Binding a Mixed Acidic and Nonpolar Surface on a GIY-YIG Nuclease Family Protein

A surface that mixes nonpolar side chains with carboxylates poses an awkward chemical problem: a binder must cover the nonpolar groups without stripping water from charges that have no other partner. The site considered here, on a GIY-YIG nuclease family protein from Gammaproteobacteria, presented methionine, phenylalanine and alanine among glutamates and serines. The binder was a 79-residue minibinder.

Target sequence: MTAAEKGTPCWSLYLLRREDGGLYTGISTDVARRFQEHRSGRGSRSLRGKGLREIEYECALGSRSLASRAEYRVKKLAKAMKESLIESDFSRTELLAFLEMGLD

Starting binder sequence: HLSKEERKELEEKDLSRKLKRIAEHFKKYDDDDEFRKVLEEMVGKDLDEILEIVEKALEKFPPYRGLLLVIQERVKRIQ

Predicted starting complex, target first:
């Protein structure tokens, strides 16, 4: 049992819809707060000066290590695959299967 | 209150609707026309037919294996 499983913060993966229609992928322990940071210009440099429309997807994953690996894989997905993730609103188990994580 | 058969029918229709919308995303982004057609083939099919399509597609479309696995699991859960 890792330290992350014993009451450390739970990391979530999220996708934000930009006003230009693009998607931003991130991880956070408080997605609502992080979203507001991005909207106020205090978040990611890649979002600075760009309008944000909404949070399209959010999934609690657990450890930072797991969330970081999921983030990397989501960022490399083709656009249609990112849209598929949003369209289907995958549960944690489904998201991990979709990213081919935890199958081992 | 829904019967088991009514619940299954609703879940089948929901799956078909999602598959159609996913195929539309592949069409919109002009991503992998061959895989898009596989998704379209599944729309409106029986659960057993969808499983057969998925099983054939799993070896053929490595980049979309994860999506195919989720479809497979959702079908099995509905059955």
């Amino acid at each position: 049992m890792t330290a992350a499983e014993k009451g450390t913060p739970c990391w979530s993966l999220y996708l934000l819809r930009r006003e230009d229609g693009g998607l931003y992928t991130g991880i956070s322990t408080d997605v609502a707060r992080r979203f507001q940071e991005h909207r106020s210009g205090r978040g990611s440099r890649s979002l600075r000066g760009k309008g944000l429309r909404e949070i399209e997807y959010e999934c609690a994953l657990g450890s930072r290590s797991l969330a970081s690996r999921a983030e990397y894989r989501v960022k490399k997905l083709a656009k249609a695959m990112k849209e598929s993730l949003i369209e289907s609103d995958f549960s944690r188990t489904e998201l991990l299967a979709f990213l081919e994580m935890g199958l081992d | 209150h829904l019967s088991k058969e009514e619940r299954k029918e609703l879940e089948e229709k929901d799956l078909s609707r999602k598959l159609k919308r996913i195929a539309e995303h592949f069409k919109k982004y002009d991503d992998d026309d061959e895989f898009r057609k596989v998704l379209e083939e599944m729309v409106g099919k029986d659960l057993d037919e969808i499983l057969e399509i998925v099983e054939k597609a799993l070896e053929k479309f490595p980049p979309y294996r994860g999506l195919l696995l989720v479809i497979q699991e959702r079908v099995k859960r509905i059955q």

All structures and binding outcomes below were computed predictions, with no experimental measurements behind them.

In the starting model, binder helix 1 lay along target K79 to S88, while binder helix 4 met target M81 and the stretch from S88 to E100. Each mutant was made from, and compared with, the working design, meaning the best sequence up to that point. Target residues are labelled as such throughout; all others belong to the binder.

1. Judged against the working design, the V70G mutant's predicted hold on the target was far looser. V70, in helix 4, had rested against target F90, E94, A97 and F98, and with glycine the complex could not be placed reliably. Glycine removes the side chain and makes a helix more flexible, costs that this particular sequence apparently could not absorb.

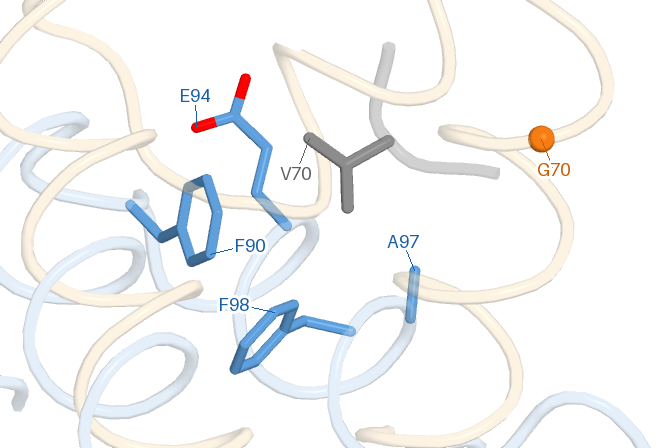
V70G laid onto the earlier pose, with the old side chain in gray, the new residue in orange and target F90, E94, A97 and F98 in blue. The close-ups each come from a single predicted structure, whose polar contacts are dashed; the discussion ignores those that don't recur across predictions.

2. Introduced into this binder, H25I was a large setback for predicted binding. H25, in helix 1, had lain against target A80 and E83 and hydrogen-bonded to target E87. The mutant gave no dependable binding mode. Isoleucine cannot make that bond, which may have mattered with the neighbors then present.

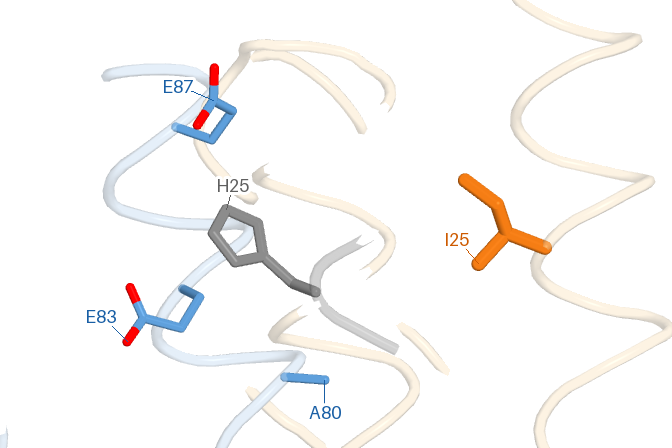
H25I laid onto the earlier pose, beside target A80, E83 and E87.

3. The predicted effect of G66Y was strongly unfavorable for binding. G66, in helix 4, had only grazed target A97, F98 and E100, and no convincing complex emerged with tyrosine. There may have been too little room for an aromatic ring so near the target.

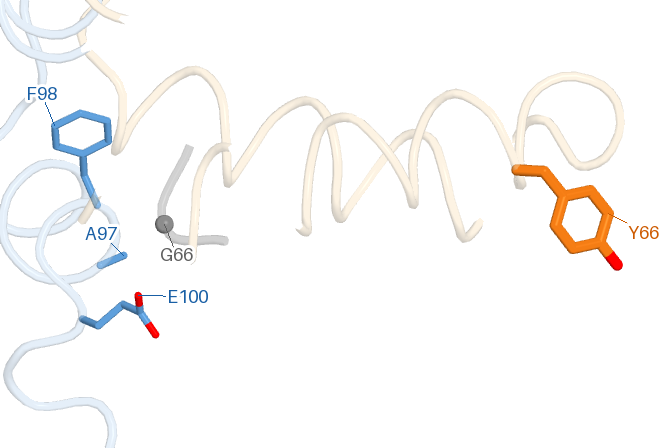
G66Y superimposed on the earlier pose, near target A97, F98 and E100.

4. With R74F, the modelled grip on the target was much weaker than the working design's. From helix 4, R74 had hydrogen-bonded to the backbone of target S88 and formed a salt bridge with target E94. Phenylalanine can do neither, which plausibly explains why the mutant's position on the target became uncertain.

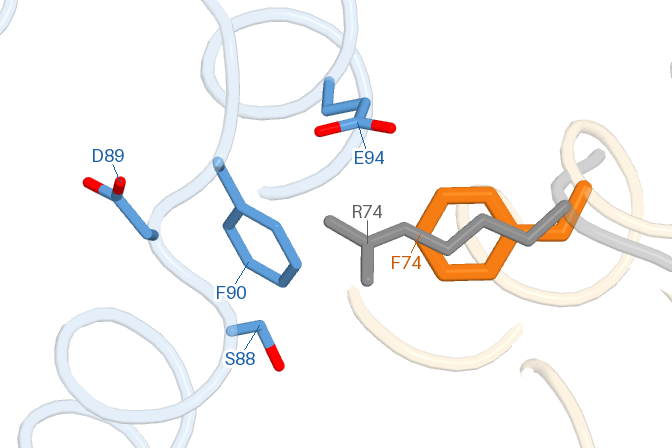
R74F with target S88, D89, F90 and E94.

5. In this binder, Y29V was a major setback for computed binding. Y29, in helix 1, had covered target K79, A80 and E83 and hydrogen-bonded to the last of these. No trustworthy arrangement was found for the mutant. Valine's short reach and modest helix-forming tendency may both have contributed, and the starting sequence remained the working design.

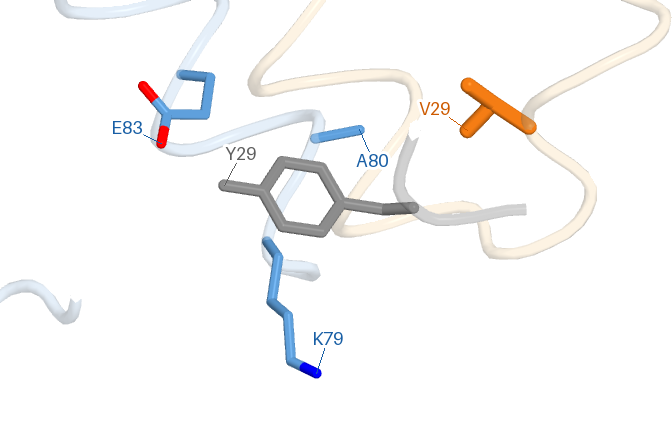
Y29V laid onto the earlier pose, beside target K79, A80 and E83.

6. For I22N, the predicted effect on binding was favorable. I22, in helix 1, had leaned on target S84 and E87. Asparagine gave up the glutamate contact but stayed against target S84 and added a hydrogen bond to it. An amide probably suited the serine hydroxyl better than a hydrocarbon did. I22N was carried forward.

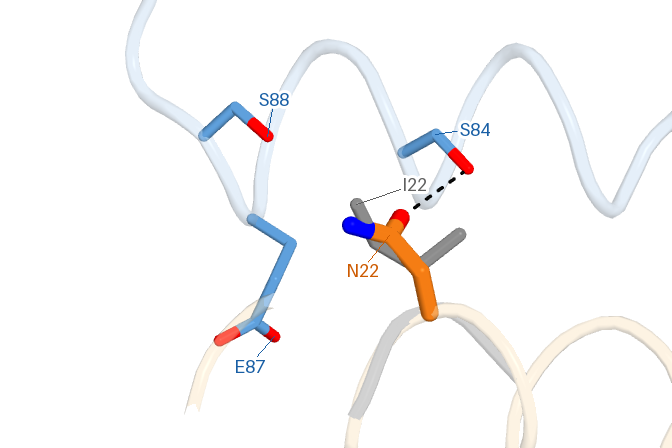
I22N with target S84, E87 and S88.

7. Relative to the new working design, L69F was predicted to hold the target far more loosely. L69, in helix 4, had just brushed target A97, whereas phenylalanine settled against target E100. Across the interface, H25 lost its hydrogen bond to target E87. The ring may have shifted the binder's seating, although these changes hardly account for so large a loss.

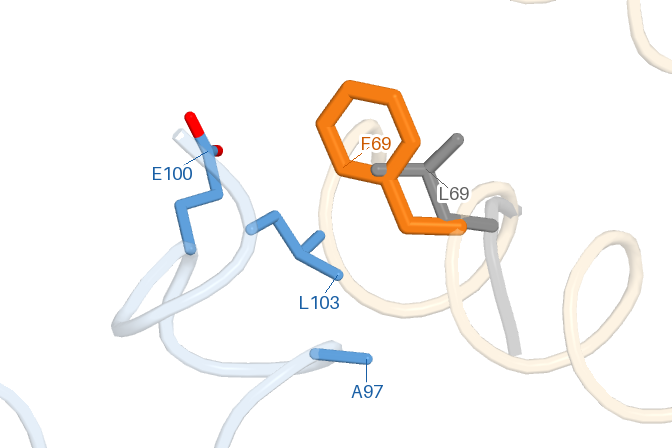
L69F with target A97, E100 and L103.

8. Introduced into the binder carrying N22, H25I was an improvement for predicted binding. Histidine had touched target E83 and hydrogen-bonded to target E87; isoleucine lay across target A80, E83 and E87, presumably using the glutamates' nonpolar stems. L69 gained contact with target E100, while K18 and N22 lost their packing on target S88 and S84, respectively, and Y29 lost its hydrogen bond to target E83. Only I22N distinguished this sequence from mutant 2, so the value of isoleucine depended on its neighbor one helical turn away. H25I was kept.

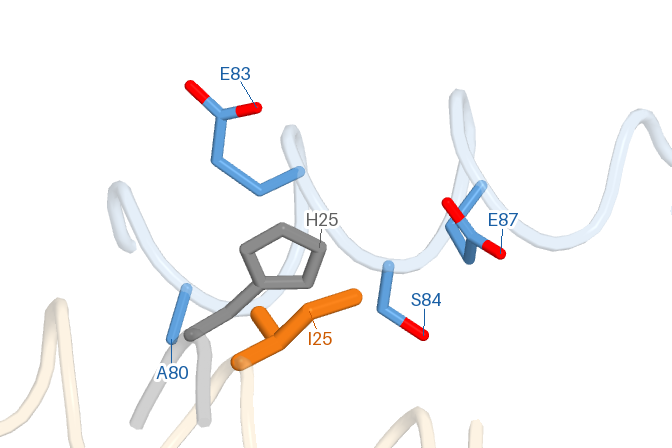
H25I with target A80, E83, S84 and E87.

9. The computed effect of L69K was roughly neutral for binding. Leucine's contact with target E100 became a salt bridge, N22 gained a hydrogen bond to target S88, and R74 reached target F90. An exposed ion pair often does little more than repay the cost of displacing water, which may have applied here. L69 stayed.

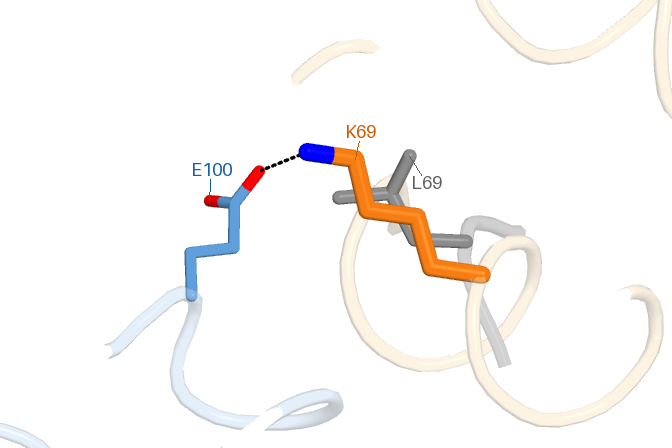
L69K beside target E100.

10. Judged against the working design carrying I22N+H25I, the V70G mutant's predicted hold was firmer. Valine had pressed on target F90, A97 and F98, whereas glycine only skimmed these and target E94. In helix 1, K18 regained target S88, and N22 both packed against target S84 and hydrogen-bonded to target S88, although F26 left target M81. Removing bulk from helix 4 may have let the revised helix 1 seat better, in contrast to mutant 1. V70G joined the working design.

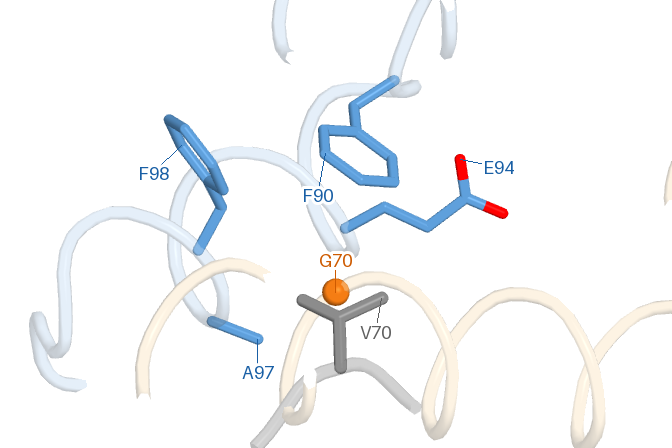
V70G with target F90, E94, A97 and F98.

11. Placed in this binder, D30L was a neutral change for predicted binding. D30, in a loop, had scarcely reached target A80, and leucine made no lasting contact. The position seemed too peripheral for added hydrophobicity to matter, and the mutation was not kept.

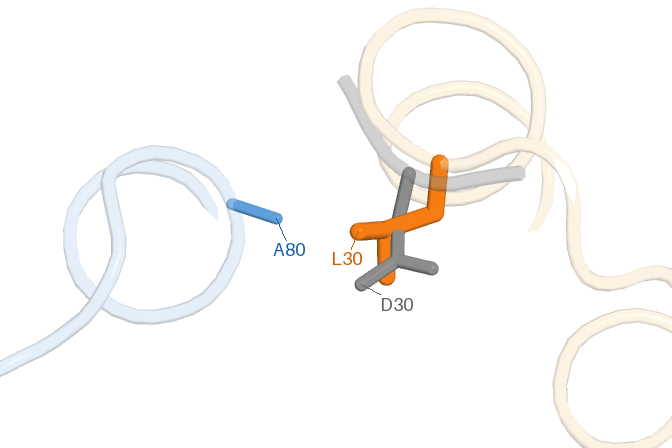
D30L near target A80.

12. For I25H, the modelled effect on binding was strongly unfavorable. Restoring histidine removed the isoleucine that had spanned target A80, E83 and E87, and left no reliable complex. This agreed with mutant 8: with N22 present, nonpolar packing at position 25 apparently served better than a possible hydrogen bond. I25 stayed.

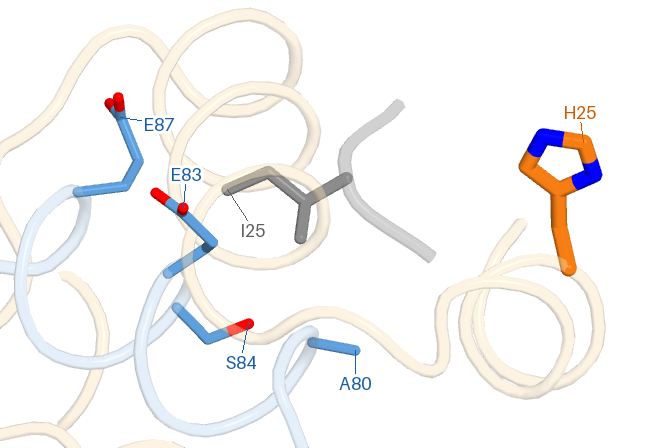
I25H laid onto the earlier pose, beside target A80, E83, S84 and E87.

13. Compared with the working design, R65E gave a predicted hold that was neither firmer nor looser. R65, in helix 4, had formed a salt bridge with target E100. Glutamate still touched that residue, bringing like charges together, and Y64, in the adjoining loop, lost contact with target M81. Water may have screened the charges, but the contacts alone did not explain this tolerance. R65 was retained.

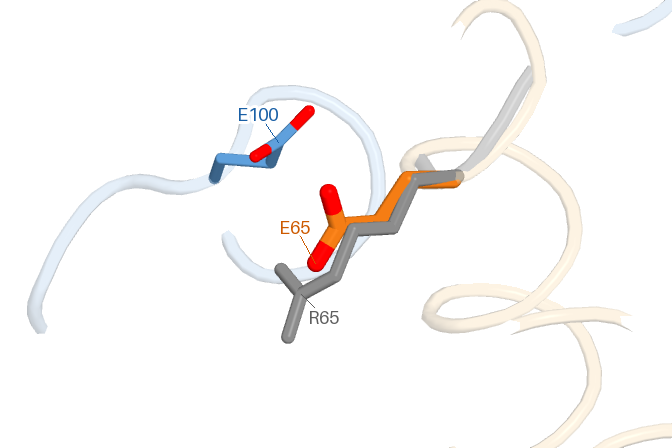
R65E beside target E100.

14. Introduced into this binder, F26M made little difference to expected binding. F26, in helix 1, had rested on target A80, while methionine made only glancing contact with target A80 and S84. Y64 again parted from target M81. The aromatic ring seemed to contribute little in this background, and the working design was unchanged.

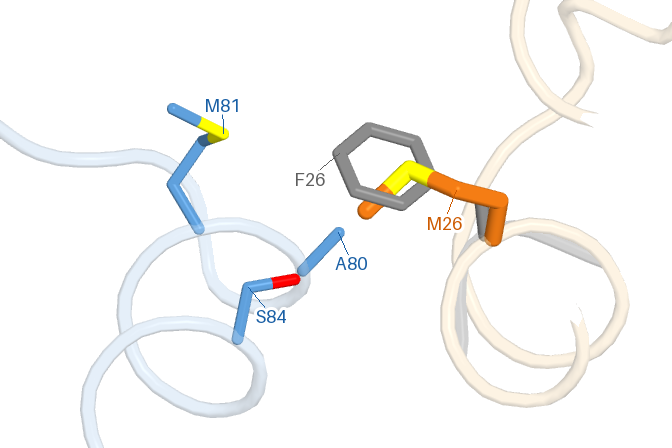
F26M with target A80, M81 and S84.

15. The predicted effect of G70A was about neutral for binding. Where glycine had hardly met the surface, alanine's methyl group reached target F90 and F98. In exchange, L67 lost target S84 and F90, and E73 lost target A97. The local gain may have been offset by those losses along helix 4, and G70 stayed.

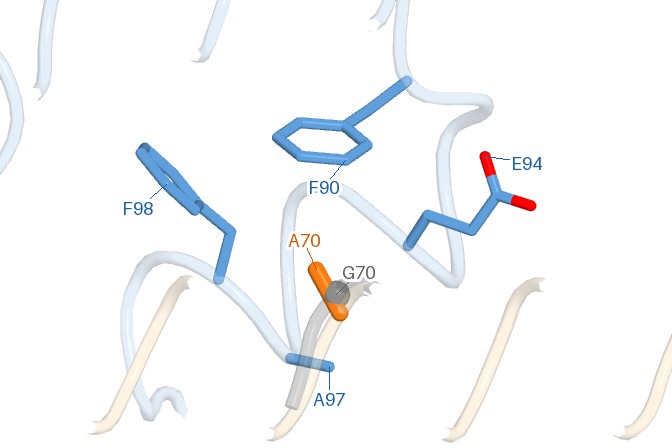
G70A with target F90, E94, A97 and F98.

16. Set against the working design, the Y29R mutant's computed grip was about the same. Tyrosine had covered target K79, A80 and E83; arginine merely grazed target A80, and Y64 lost target M81. Unlike mutant 5, this one was made after the tyrosine's hydrogen bond had already gone, so there was perhaps less to lose, though the replacement also differed. Y29 was retained.

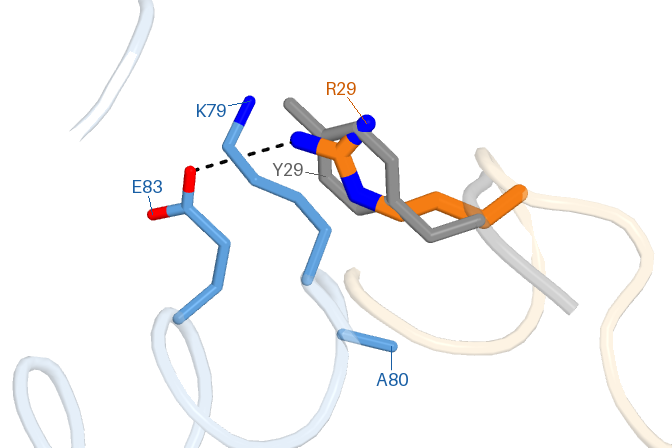
Y29R with target K79, A80 and E83.

17. In this binder, L67F was a neutral change for modelled binding. From helix 4, both side chains sat against target M81, S84, F90 and F98. F26 gained target M81 and S84, and I71 gained target F90, but N22 lost its hydrogen bond to target S84 and Y64 lost target M81. This largely nonpolar patch appeared to accept a ring by redistributing contacts. The mutation was not adopted.

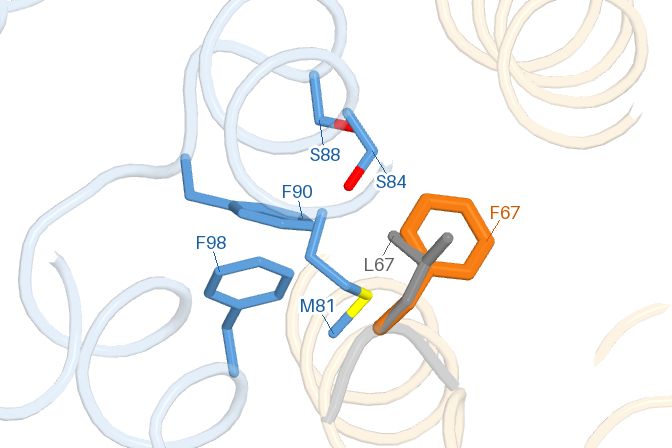
L67F with target M81, S84, S88, F90 and F98.

18. For L69H, the expected effect on binding was neutral. Histidine kept leucine's contacts with target A97 and E100 and also reached target L103, while Y64 lost target M81. A smaller, polar ring may have suited this acidic neighborhood better than phenylalanine did in mutant 7, but the two were made in different backgrounds. L69 remained.

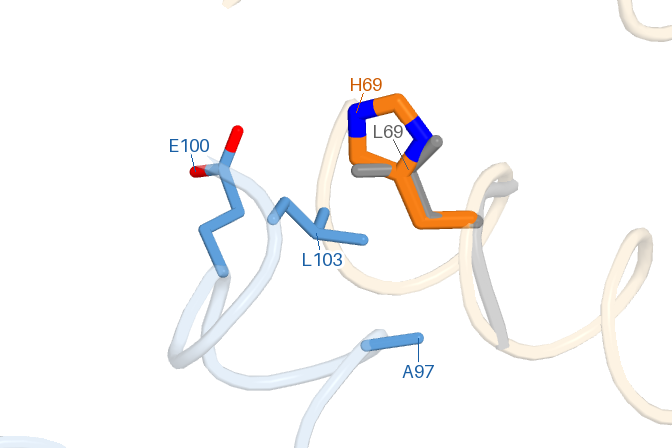
L69H with target A97, E100 and L103.

19. Judged against the working design, the L67M mutant's predicted hold was neither tighter nor weaker. Methionine met target M81, S84, F90 and F98, as leucine had. F26 gained target M81 and S84, while the N22 hydrogen bond to target S84 and the Y64 contact with target M81 disappeared. Exact shape seemed to matter little among the nonpolar residues tried here, and L67 stayed.

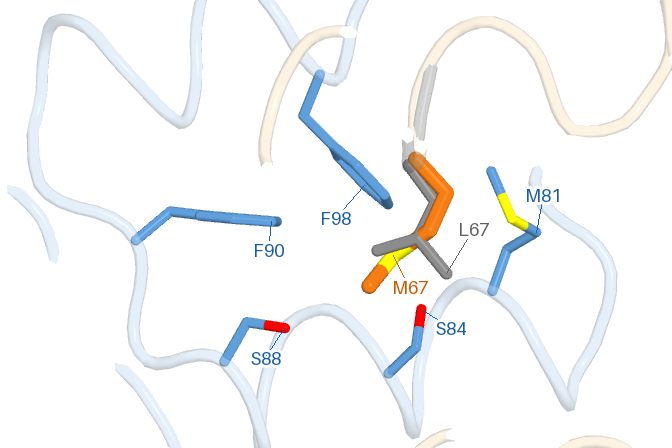
L67M with target M81, S84, S88, F90 and F98.

The best design overall was I22N+H25I+V70G. It was predicted to bind far better than the start, and its interface was modelled with confidence.

Final binder sequence: HLSKEERKELEEKDLSRKLKRNAEIFKKYDDDDEFRKVLEEMVGKDLDEILEIVEKALEKFPPYRGLLLGIQERVKRIQ

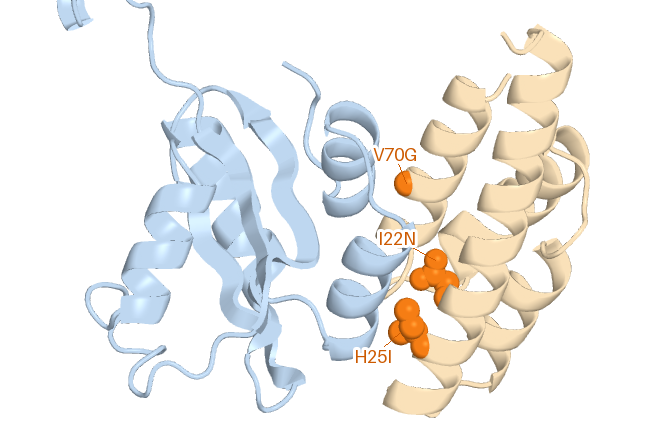
The whole final complex, with the target in pale blue, the binder in pale orange and the changes I22N+H25I+V70G as orange spheres.

On helix 1, the predictions favored a small hydrogen-bonding residue, N22, facing target S84 and S88, paired with a nonpolar I25 across target A80, E83 and E87. K18 and R21 accompanied them, the latter forming a salt bridge with target E87, though neither was varied. On helix 4, the models accepted leucine, methionine or phenylalanine at position 67 over target M81, F90 and F98, and favored glycine or alanine at position 70 once N22 and I25 were present. They also favored keeping R74, which in the final complex bonded to the backbone of target S88 and D89 and, like R77, paired with target E94.

The predictions argued against tyrosine at 66, phenylalanine at 69 or 74 and valine at 29, each tried in a single background, and against histidine at 25 alongside N22. Salt bridges to target E100 brought no clear advantage. Above all, the favored side chains depended on one another: I25 and G70 each harmed predicted binding in the starting sequence, yet I25 helped once N22 was in place, and G70 helped once both were.